Designing a minibinder against a Campylobacterales DsbA family protein

The target was a DsbA family protein from Campylobacterales.

Target sequence: MQTCDSETGLCSIASVGSKDVSLDIKKVELFYVGDPMCSWCWGMSEELKKIQEFCTKEGIKFNVVLGGLRIGGGDAWNDEFKGFLKNEWQNVHKRTNQKFVYSLFDLKEFNYDTLPACLSVYIVKKILKDKDDNGSTVLGFFSKIQEKFYAKGLDPTKLDFYHDICEEFDIDIDEFEKYFNSKEMKRELESDFALAGKLGARGMPSLIYVKENKIIDMSSGYRTYNDVLKMFSI

Starting binder sequence: MTEEEALEYAKEFLEDHGLDNYYFDRRLFGYPDRYFFVFKNEDDPDDEFIVFVIDEDDDEYYVGLVNLNGDLVELEEYER

The predicted pose of the binder on its target:
Amino acid sequence: MQTCDSETGLCSIASVGSKDVSLDIKKVELFYVGDPMCSWCWGMSEELKKIQEFCTKEGIKFNVVLGGLRIGGGDAWNDEFKGFLKNEWQNVHKRTNQKFVYSLFDLKEFNYDTLPACLSVYIVKKILKDKDDNGSTVLGFFSKIQEKFYAKGLDPTKLDFYHDICEEFDIDIDEFEKYFNSKEMKRELESDFALAGKLGARGMPSLIYVKENKIIDMSSGYRTYNDVLKMFSI
Amino acid sequence: MTEEEALEYAKEFLEDHGLDNYYFDRRLFGYPDRYFFVFKNEDDPDDEFIVFVIDEDDDEYYVGLVNLNGDLVELEEYER
């Protein structure tokens, strides 16, 4: 079972990872490790928009990395698990004022599988790899998933969930659907989980600041835009 | 699949791809059934990559190579 800390805003997953790795990157970058179905990531979504805009202004490359909170799901949809999630969502709301609707918990069955949502963002990253907007569209797509799931109570495990989002962000729906149903794309997504681990992320949300091929600083858990500016001296 | 089995599959994959001069350094975090291993070049500690091993069912698994930029470079599907 995952745990989330209401004071830090960090949702943890089971981990056997270890410390820092060297990155083959020579410029200044900020990595956001997140999962669209992570409640504290939703809590941070407005701050991330500001952070990304600041990165663009300052010439910092902004990267979205999928961390894979509950790949495959597997938790029984019982009163204990529902109670855990309700409490976590309420804590995020109290801390951040983000909107939640609770209609999901009226479902008799639901597999809280974060793979489809992670895959969808990864597909968009792949389709837009040559777009020069510093991750703005990818983050926007990520955030729209969160809004539809948390604030509107829609199911991101279903392919049709993504149709209007693809239209909004000018993503070719036929190409998206091909990749969404692709065994090969699911396997490629593992590379983002690998990168998250290499960056030293131990939960989500995480922000990792890399300068001159070295991890300079890392933030774990919910942070405001102003917190990030102070912590990273950027 | 056990971590020891996954590590052996990773080493065999590397040998098959001419990368047996890289040694196992550590396992990265993840769910217990997902194995992400860092391998480093014996002669250049900054030359490293990640090999992941994912068990799909009793008879199948796949192995992938991820470079320093997080790109999937190579992927092989196997049967036990």
């Amino acid at each position: 079972m995952q745990t989330c800390d209401s004071e830090t805003g960090l949702c943890s997953i089971a981990s056997v990872g270890s410390k820092d790795v060297s990155l083959d990157i020579k410029k200044v970058e900020l990595f956001y490790v997140g999962d669209p179905m992570c409640s504290w990531c939703w809590g941070m979504s407005e701050e991330l928009k500001k952070i990304q805009e600041f990165c663009t202004k300052e010439g910092i490359k902004f990267n979205v990395v999928l961390g894979g909170l509950r790949i495959g799901g597997g938790d029984a949809w019982n009163d204990e698990f529902k109670g855990f999630l309700k409490n976590e969502w309420q804590n995020v709301h109290k801390r951040t004022n983000q909107k939640f609707v609770y209609s999901l918990f009226d479902l008799k069955e639901f597999n809280y599988d974060t793979l489809p949502a992670c895959l969808s963002v990864y597909i968009v990253k792949k389709i837009l790899k040559d777009k020069d907007d510093n991750g703005s569209t990818v983050l926007g797509f990520f955030s729209k998933i969160q809004e539809k799931f948390y604030a509107k109570g829609l199911d991101p495990t279903k392919l049709d969930f993504y149709h209007d989002i693809c239209e909004e962000f000018d993503i070719d729906i036929d190409e998206f659907e091909k990749y969404f149903n692709s065994k090969e794309m699911k396997r490629e997504l593992e590379s983002d989980f690998a990168l998250a681990g290499k960056l030293g992320a131990r939960g989500m949300p995480s922000l990792i600041y890399v300068k001159e091929n070295k991890i300079i600083d890392m933030s774990s858990g919910y942070r405001t835009y102003n917190d990030v500016l102070k912590m990273f001296s950027i | 699949m056990t971590e020891e089995e996954a590590l052996e599959y990773a080493k065999e994959f590397l040998e098959d791809h001419g990368l047996d001069n890289y040694y196992f350094d550590r396992r990265l975090f993840g769910y217990p059934d997902r194995y992400f291993f860092v391998f480093k070049n014996e002669d250049d500690p900054d030359d490293e990559f990640i090999v992941f091993v994912i068990d799909e069912d009793d008879d199948e698994y796949y192995v992938g190579l991820v470079n320093l930029n997080g790109d999937l470079v190579e992927l092989e599907e196997y049967e036990r």

Nothing was measured in the lab, so every structure and outcome here is a computed prediction.

1. The first variant made three loop mutations in the starting binder: G18N, F29T and R34G. G18 and F29 had no steady contact with the target, while R34 lay against target I71 and formed a salt bridge with target E190. The combination was predicted to be severely damaging, and the start remained the working design. The variant had no reliable binding pose. Losing the arginine's charge pair is a plausible cause, although either of the other mutations could have disturbed its loop.

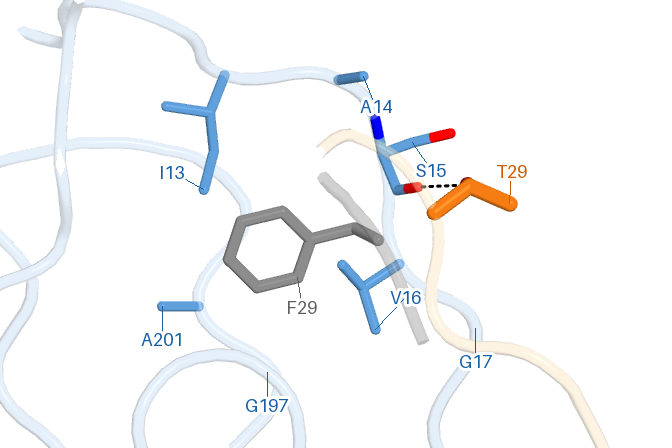
F29T near target G197, A201 and residues I13 to G17, with the old side chain gray, the new one orange and the target's residues blue. Dashes in these pictures mark polar contacts in a single prediction; some don't hold up in repeat predictions, and the text doesn't count them.

2. Next came L28W, Y31K and N69Y, also in loops. Binder L28 rested on target G197 and K198, Y31 touched target L69 and hydrogen-bonded to its backbone, and N69 only grazed target L195. Predicted to be highly damaging, these mutations were dropped. No convincing complex formed. Tryptophan may have been too bulky at 28, and lysine removed an aromatic contact at 31, but the effects could not be separated.

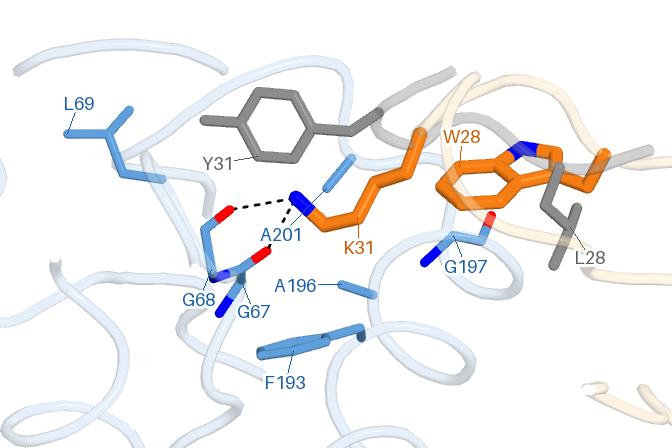
L28W and Y31K among target G67, G68, L69, F193 and G197.

3. F52L altered a single residue in the binder's third strand, where phenylalanine lay against target E190. It was predicted to be advantageous and entered the working design. Leucine kept the E190 contact, while the binder shifted its pose and its V66 left target A194. A smaller, more flexible side chain probably let the sheet settle more comfortably against the target helix.

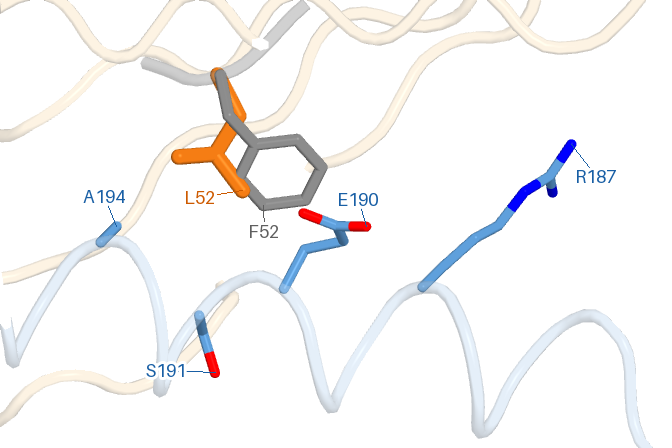
F52L beside target R187, E190, S191 and A194.

4. This variant paired Y31M with the reversal L52F. In the working design, Y31 hydrogen-bonded to the backbone of target G68 and L69 and touched G68 and I71, while L52 met target E190. The prediction was that the pair was damaging, so neither was kept. Methionine made no steady contact, and phenylalanine still touched E190. The pose moved again: binder V66 regained target A194, and binder G70 lost its backbone hydrogen bond to target S191. Undoing F52L probably accounted for some of the decline, and losing the tyrosine's hydroxyl may have added to it.

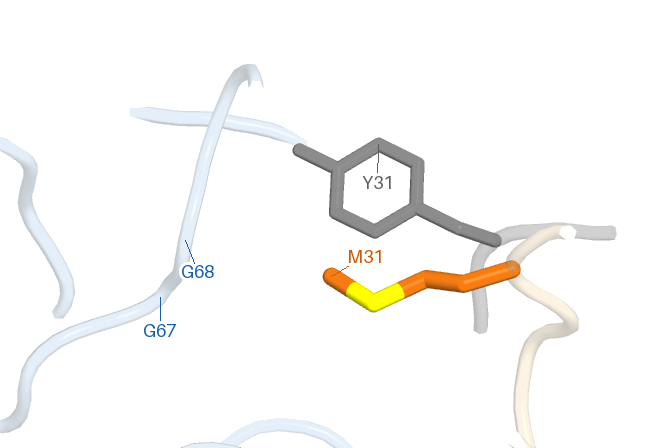
Y31M near target G67 and G68, with the old binder laid onto the new pose.

5. F29P and Y62F were tried together. Binder F29 by now leaned on target R202, and Y62, in the fourth strand, lay against target R187. The two were predicted to be advantageous and were carried forward. Proline only brushed target G197, and phenylalanine preserved the R187 contact. Elsewhere, binder E60 gained a salt bridge with target K183, and binder E48 lost contact with target K198. Proline may have stiffened the loop in a useful shape, but neither mutation could be credited alone.

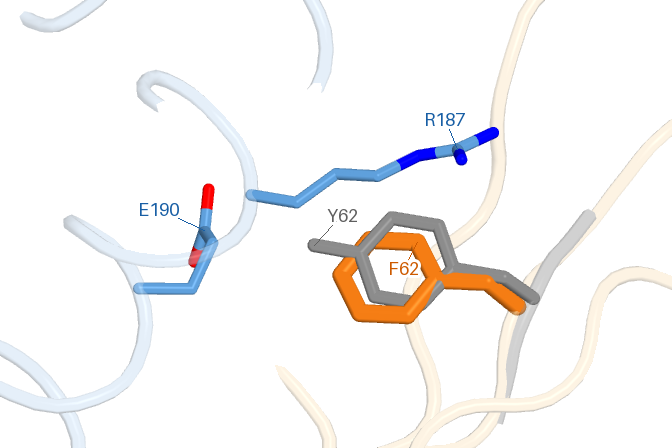
Y62F next to target R187 and E190.

6. L28Y replaced the binder leucine that sat on target G197 and K198. This one mutation was predicted to be very damaging, and leucine stayed. Tyrosine touched the same two residues, and binder R34 picked up target I71, but binder Y31 no longer lay against target G67 and F193. The larger ring seems to have displaced its loop neighbor. A side chain can thus keep its own contacts while costing others nearby.

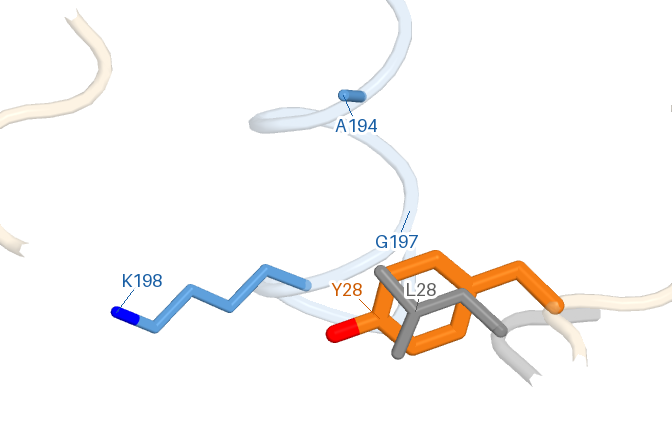
L28Y alongside target A194, G197 and K198.

7. Y31I, R34L and I50L were introduced at once. Binder Y31 hydrogen-bonded to the backbone of target G67 and touched G67, F193 and A196. R34 formed its salt bridge with target E190, and I50 rested on target A194 and K198. The set was predicted to be strongly damaging and was discarded. The binder found no dependable pose. Aliphatic side chains can supply neither a hydrogen bond nor a charge pair, which makes positions 31 and 34 the likelier culprits, though I50L was not cleared.

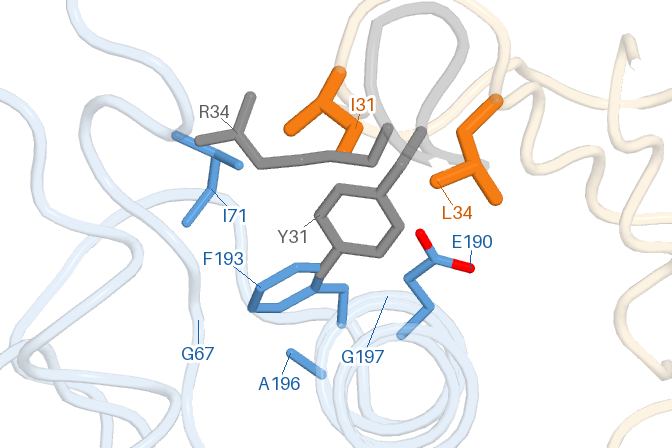
Y31I and R34L near target G67, I71, E190 and F193.

8. E56D, E60D and L72V each shortened a binder side chain. E56 formed a salt bridge with target R187, E60 formed one with target K183, and L72 touched target E188. Conservative as they looked, together they were predicted to be severely damaging, and the working design stood. No trustworthy pose emerged. Aspartate keeps glutamate's charge but is one carbon shorter, so the acids may have fallen short of their partners, as valine may have done too.

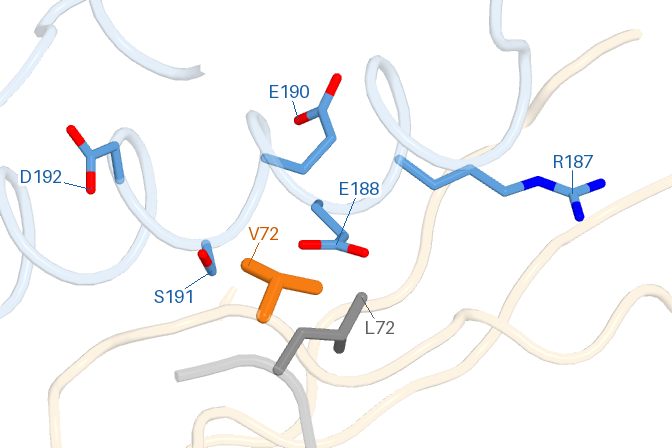
L72V near target R187, E188 and S191, with the variant laid onto the earlier design's pose.

9. E56D appeared again, with R26H and F36V. Binder E56 paired with target R187, R26 sat close to the like charge of target K198, and F36, in the second strand, covered target F193 and A194. A heavily damaging effect was predicted, and all three were left behind. The complex could not be modelled with confidence. Any repulsion relieved by histidine was apparently outweighed, perhaps because valine left a hydrophobic patch uncovered or aspartate could not reach the arginine.

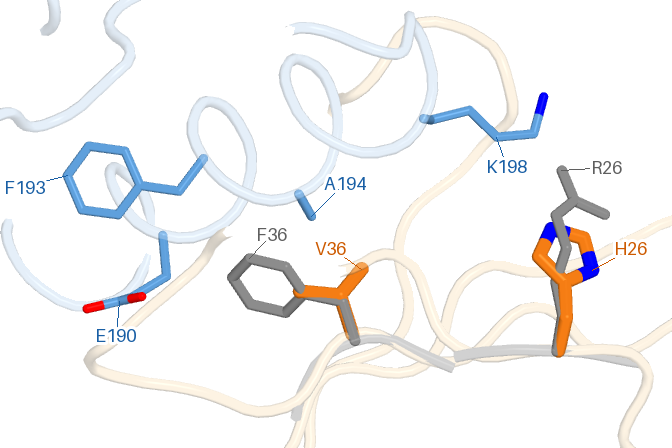
F36V and R26H near target E190, F193, A194 and K198, with the variant laid onto the earlier design's pose.

10. F36Y and G70N added polar groups. Binder F36 lay on target F193 and A194, and the backbone of G70 hydrogen-bonded to target S191. The pair was predicted to be damaging and was not adopted. Tyrosine kept the ring's contacts and added a hydrogen bond to target E190. Asparagine gave up the backbone bond, but touched target S191 and L195 and hydrogen-bonded to D192. The new contacts do not explain the decline. Possibly the polar groups were costly to strip of water, or the loop needed glycine's backbone freedom.

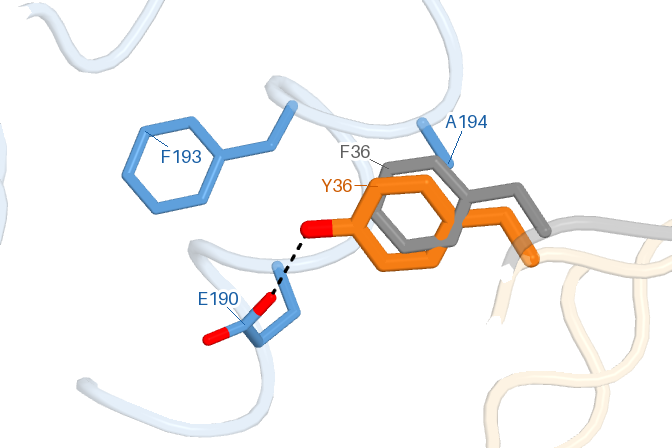
F36Y beside target E190, F193 and A194.

11. The next variant carried L68F, L75F and E77A. Binder L68 scarcely reached target K198, while L75 and E77 both lay against target R187, E77 through a salt bridge as well. These mutations were predicted to be tolerated, with no clear gain, so the working design was unchanged. F68 still only grazed K198, F75 made no steady contact, and A77 hardly met R187. The lost contacts were probably dispensable, perhaps because binder E56 and F62 also engaged that arginine.

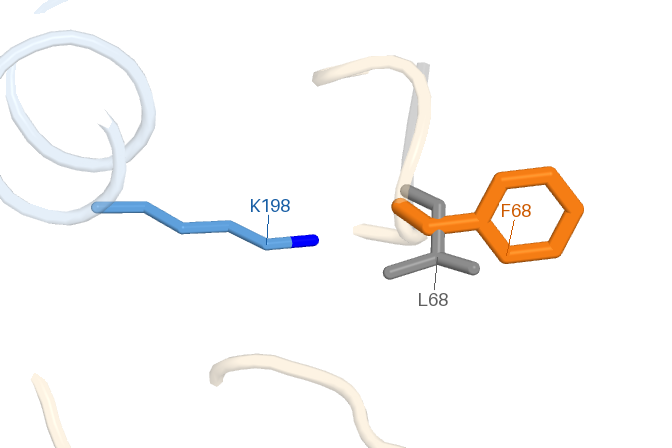
L68F near target K198.

12. E60R reversed the charge of the binder glutamate that paired with target K183. On its own it was predicted to be severely damaging, and glutamate was retained. No credible pose remained. Arginine would face a lysine near another positive residue, target R187, so repulsion is a likely reason. It may have mattered more than the missing salt bridge, since earlier designs had docked without that pair.

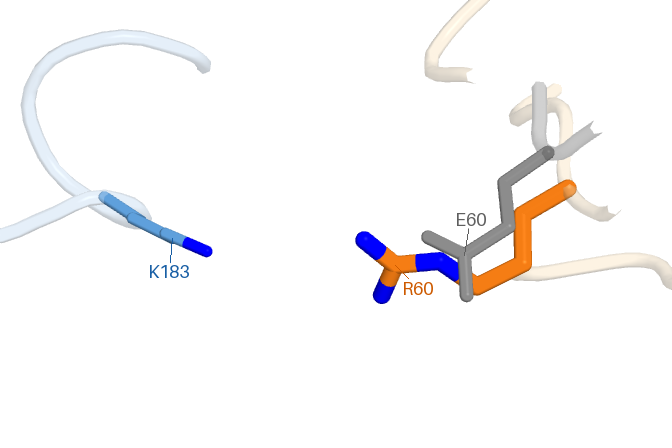
E60R near target K183.

13. L28I, V38D and I54L came as a set. Binder L28 rested on target G197 and K198, V38 made only glancing contact with K198, and I54 touched target E190. The variant was predicted to be advantageous and became the working design. Isoleucine kept both contacts at 28, aspartate lay against K198 and formed a salt bridge with it, and leucine at 54 reached target R187 as well as E190. The new charge pair and broader packing could both have helped, but none of the mutations was tested alone.

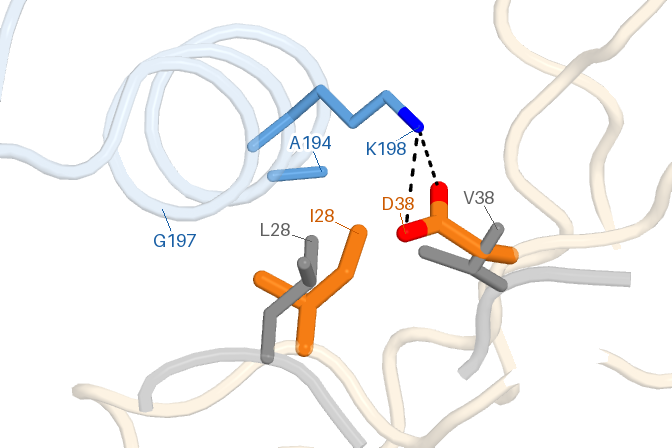
L28I and V38D beside target A194, G197 and K198.

14. L52A and F62I reduced two side chains on the binder's sheet, which touched target E190 and R187 respectively. They were predicted to be damaging and were set aside. Alanine made no steady contact, while isoleucine still met R187. Position 52 may need an intermediate size, with alanine too short and phenylalanine too bulky, although losing the ring at 62 could also explain this result.

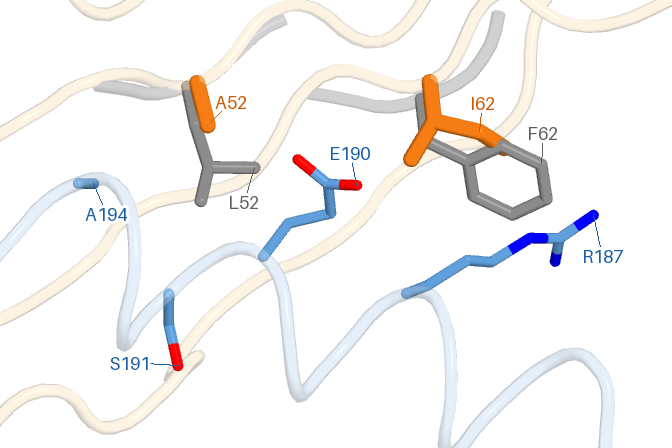
F62I and L52A facing target R187, E190, S191 and A194.

15. E48Q was combined with F62Y. Binder E48 formed a salt bridge with target K198, and F62 lay against target R187. The pair was predicted to be tolerated, making little difference, and was not carried forward. Glutamine hydrogen-bonded to K198, tyrosine kept the R187 contact and added a hydrogen bond to it, and binder G70 lost its bond to target S191. These gains and losses may have roughly cancelled.

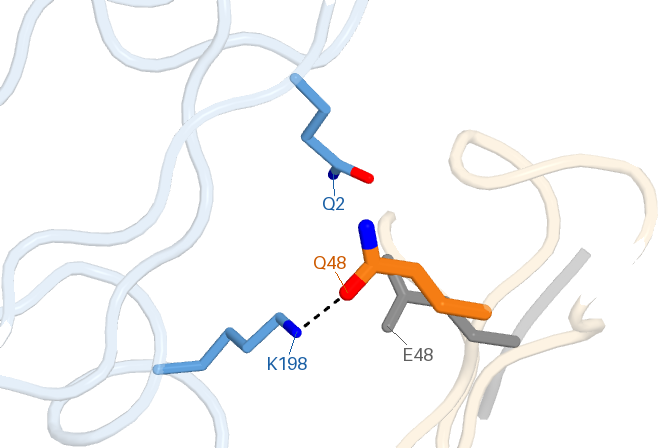
E48Q near target Q2 and K198.

The best design overall was variant 13, which carried L28I, F29P, V38D, F52L, I54L and Y62F. It was predicted to be far better than the start, with a confidently modelled interface.

Final binder sequence: MTEEEALEYAKEFLEDHGLDNYYFDRRIPGYPDRYFFDFKNEDDPDDEFIVLVLDEDDDEYFVGLVNLNGDLVELEEYER

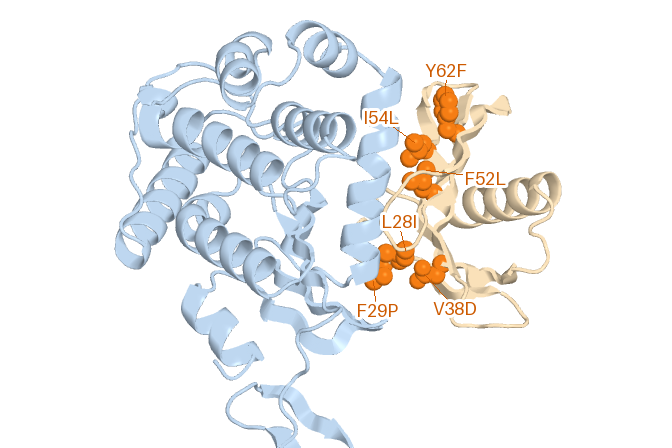
The whole final complex, with the target pale blue, the binder pale orange and the side chains that differ from the start as orange spheres.

For this target, the predictions favor a binder sheet laid along the helix from R187 to K198, with hydrophobic side chains of well-matched size. In the binder, that means F36 over target F193 and A194, I50 against A194 and K198, leucines at 52 and 54 against E190, and an aromatic ring at 62 against R187. The binder's loops complete the fit with leucine or isoleucine at 28 on target G197 and K198, Y31 bonded to the backbone of target G67, G70 bonded to target S191, and L72 on target E188.

Around this core, the predictions favor complementary charges: binder R34 for target E190, E56 for target R187, and D38 for target K198, with glutamate or glutamine at 48. Binder positions 68, 75 and 77 appeared more forgiving. The clearest things to avoid, each shown by a single mutation, are tyrosine at 28, arginine at 60 and phenylalanine in place of leucine at 52. Replacing Y31, R34, F36 or G70, shortening the acids at 56 and 60, and trimming 52 to alanine also look unfavorable, though that evidence came only from combined mutations.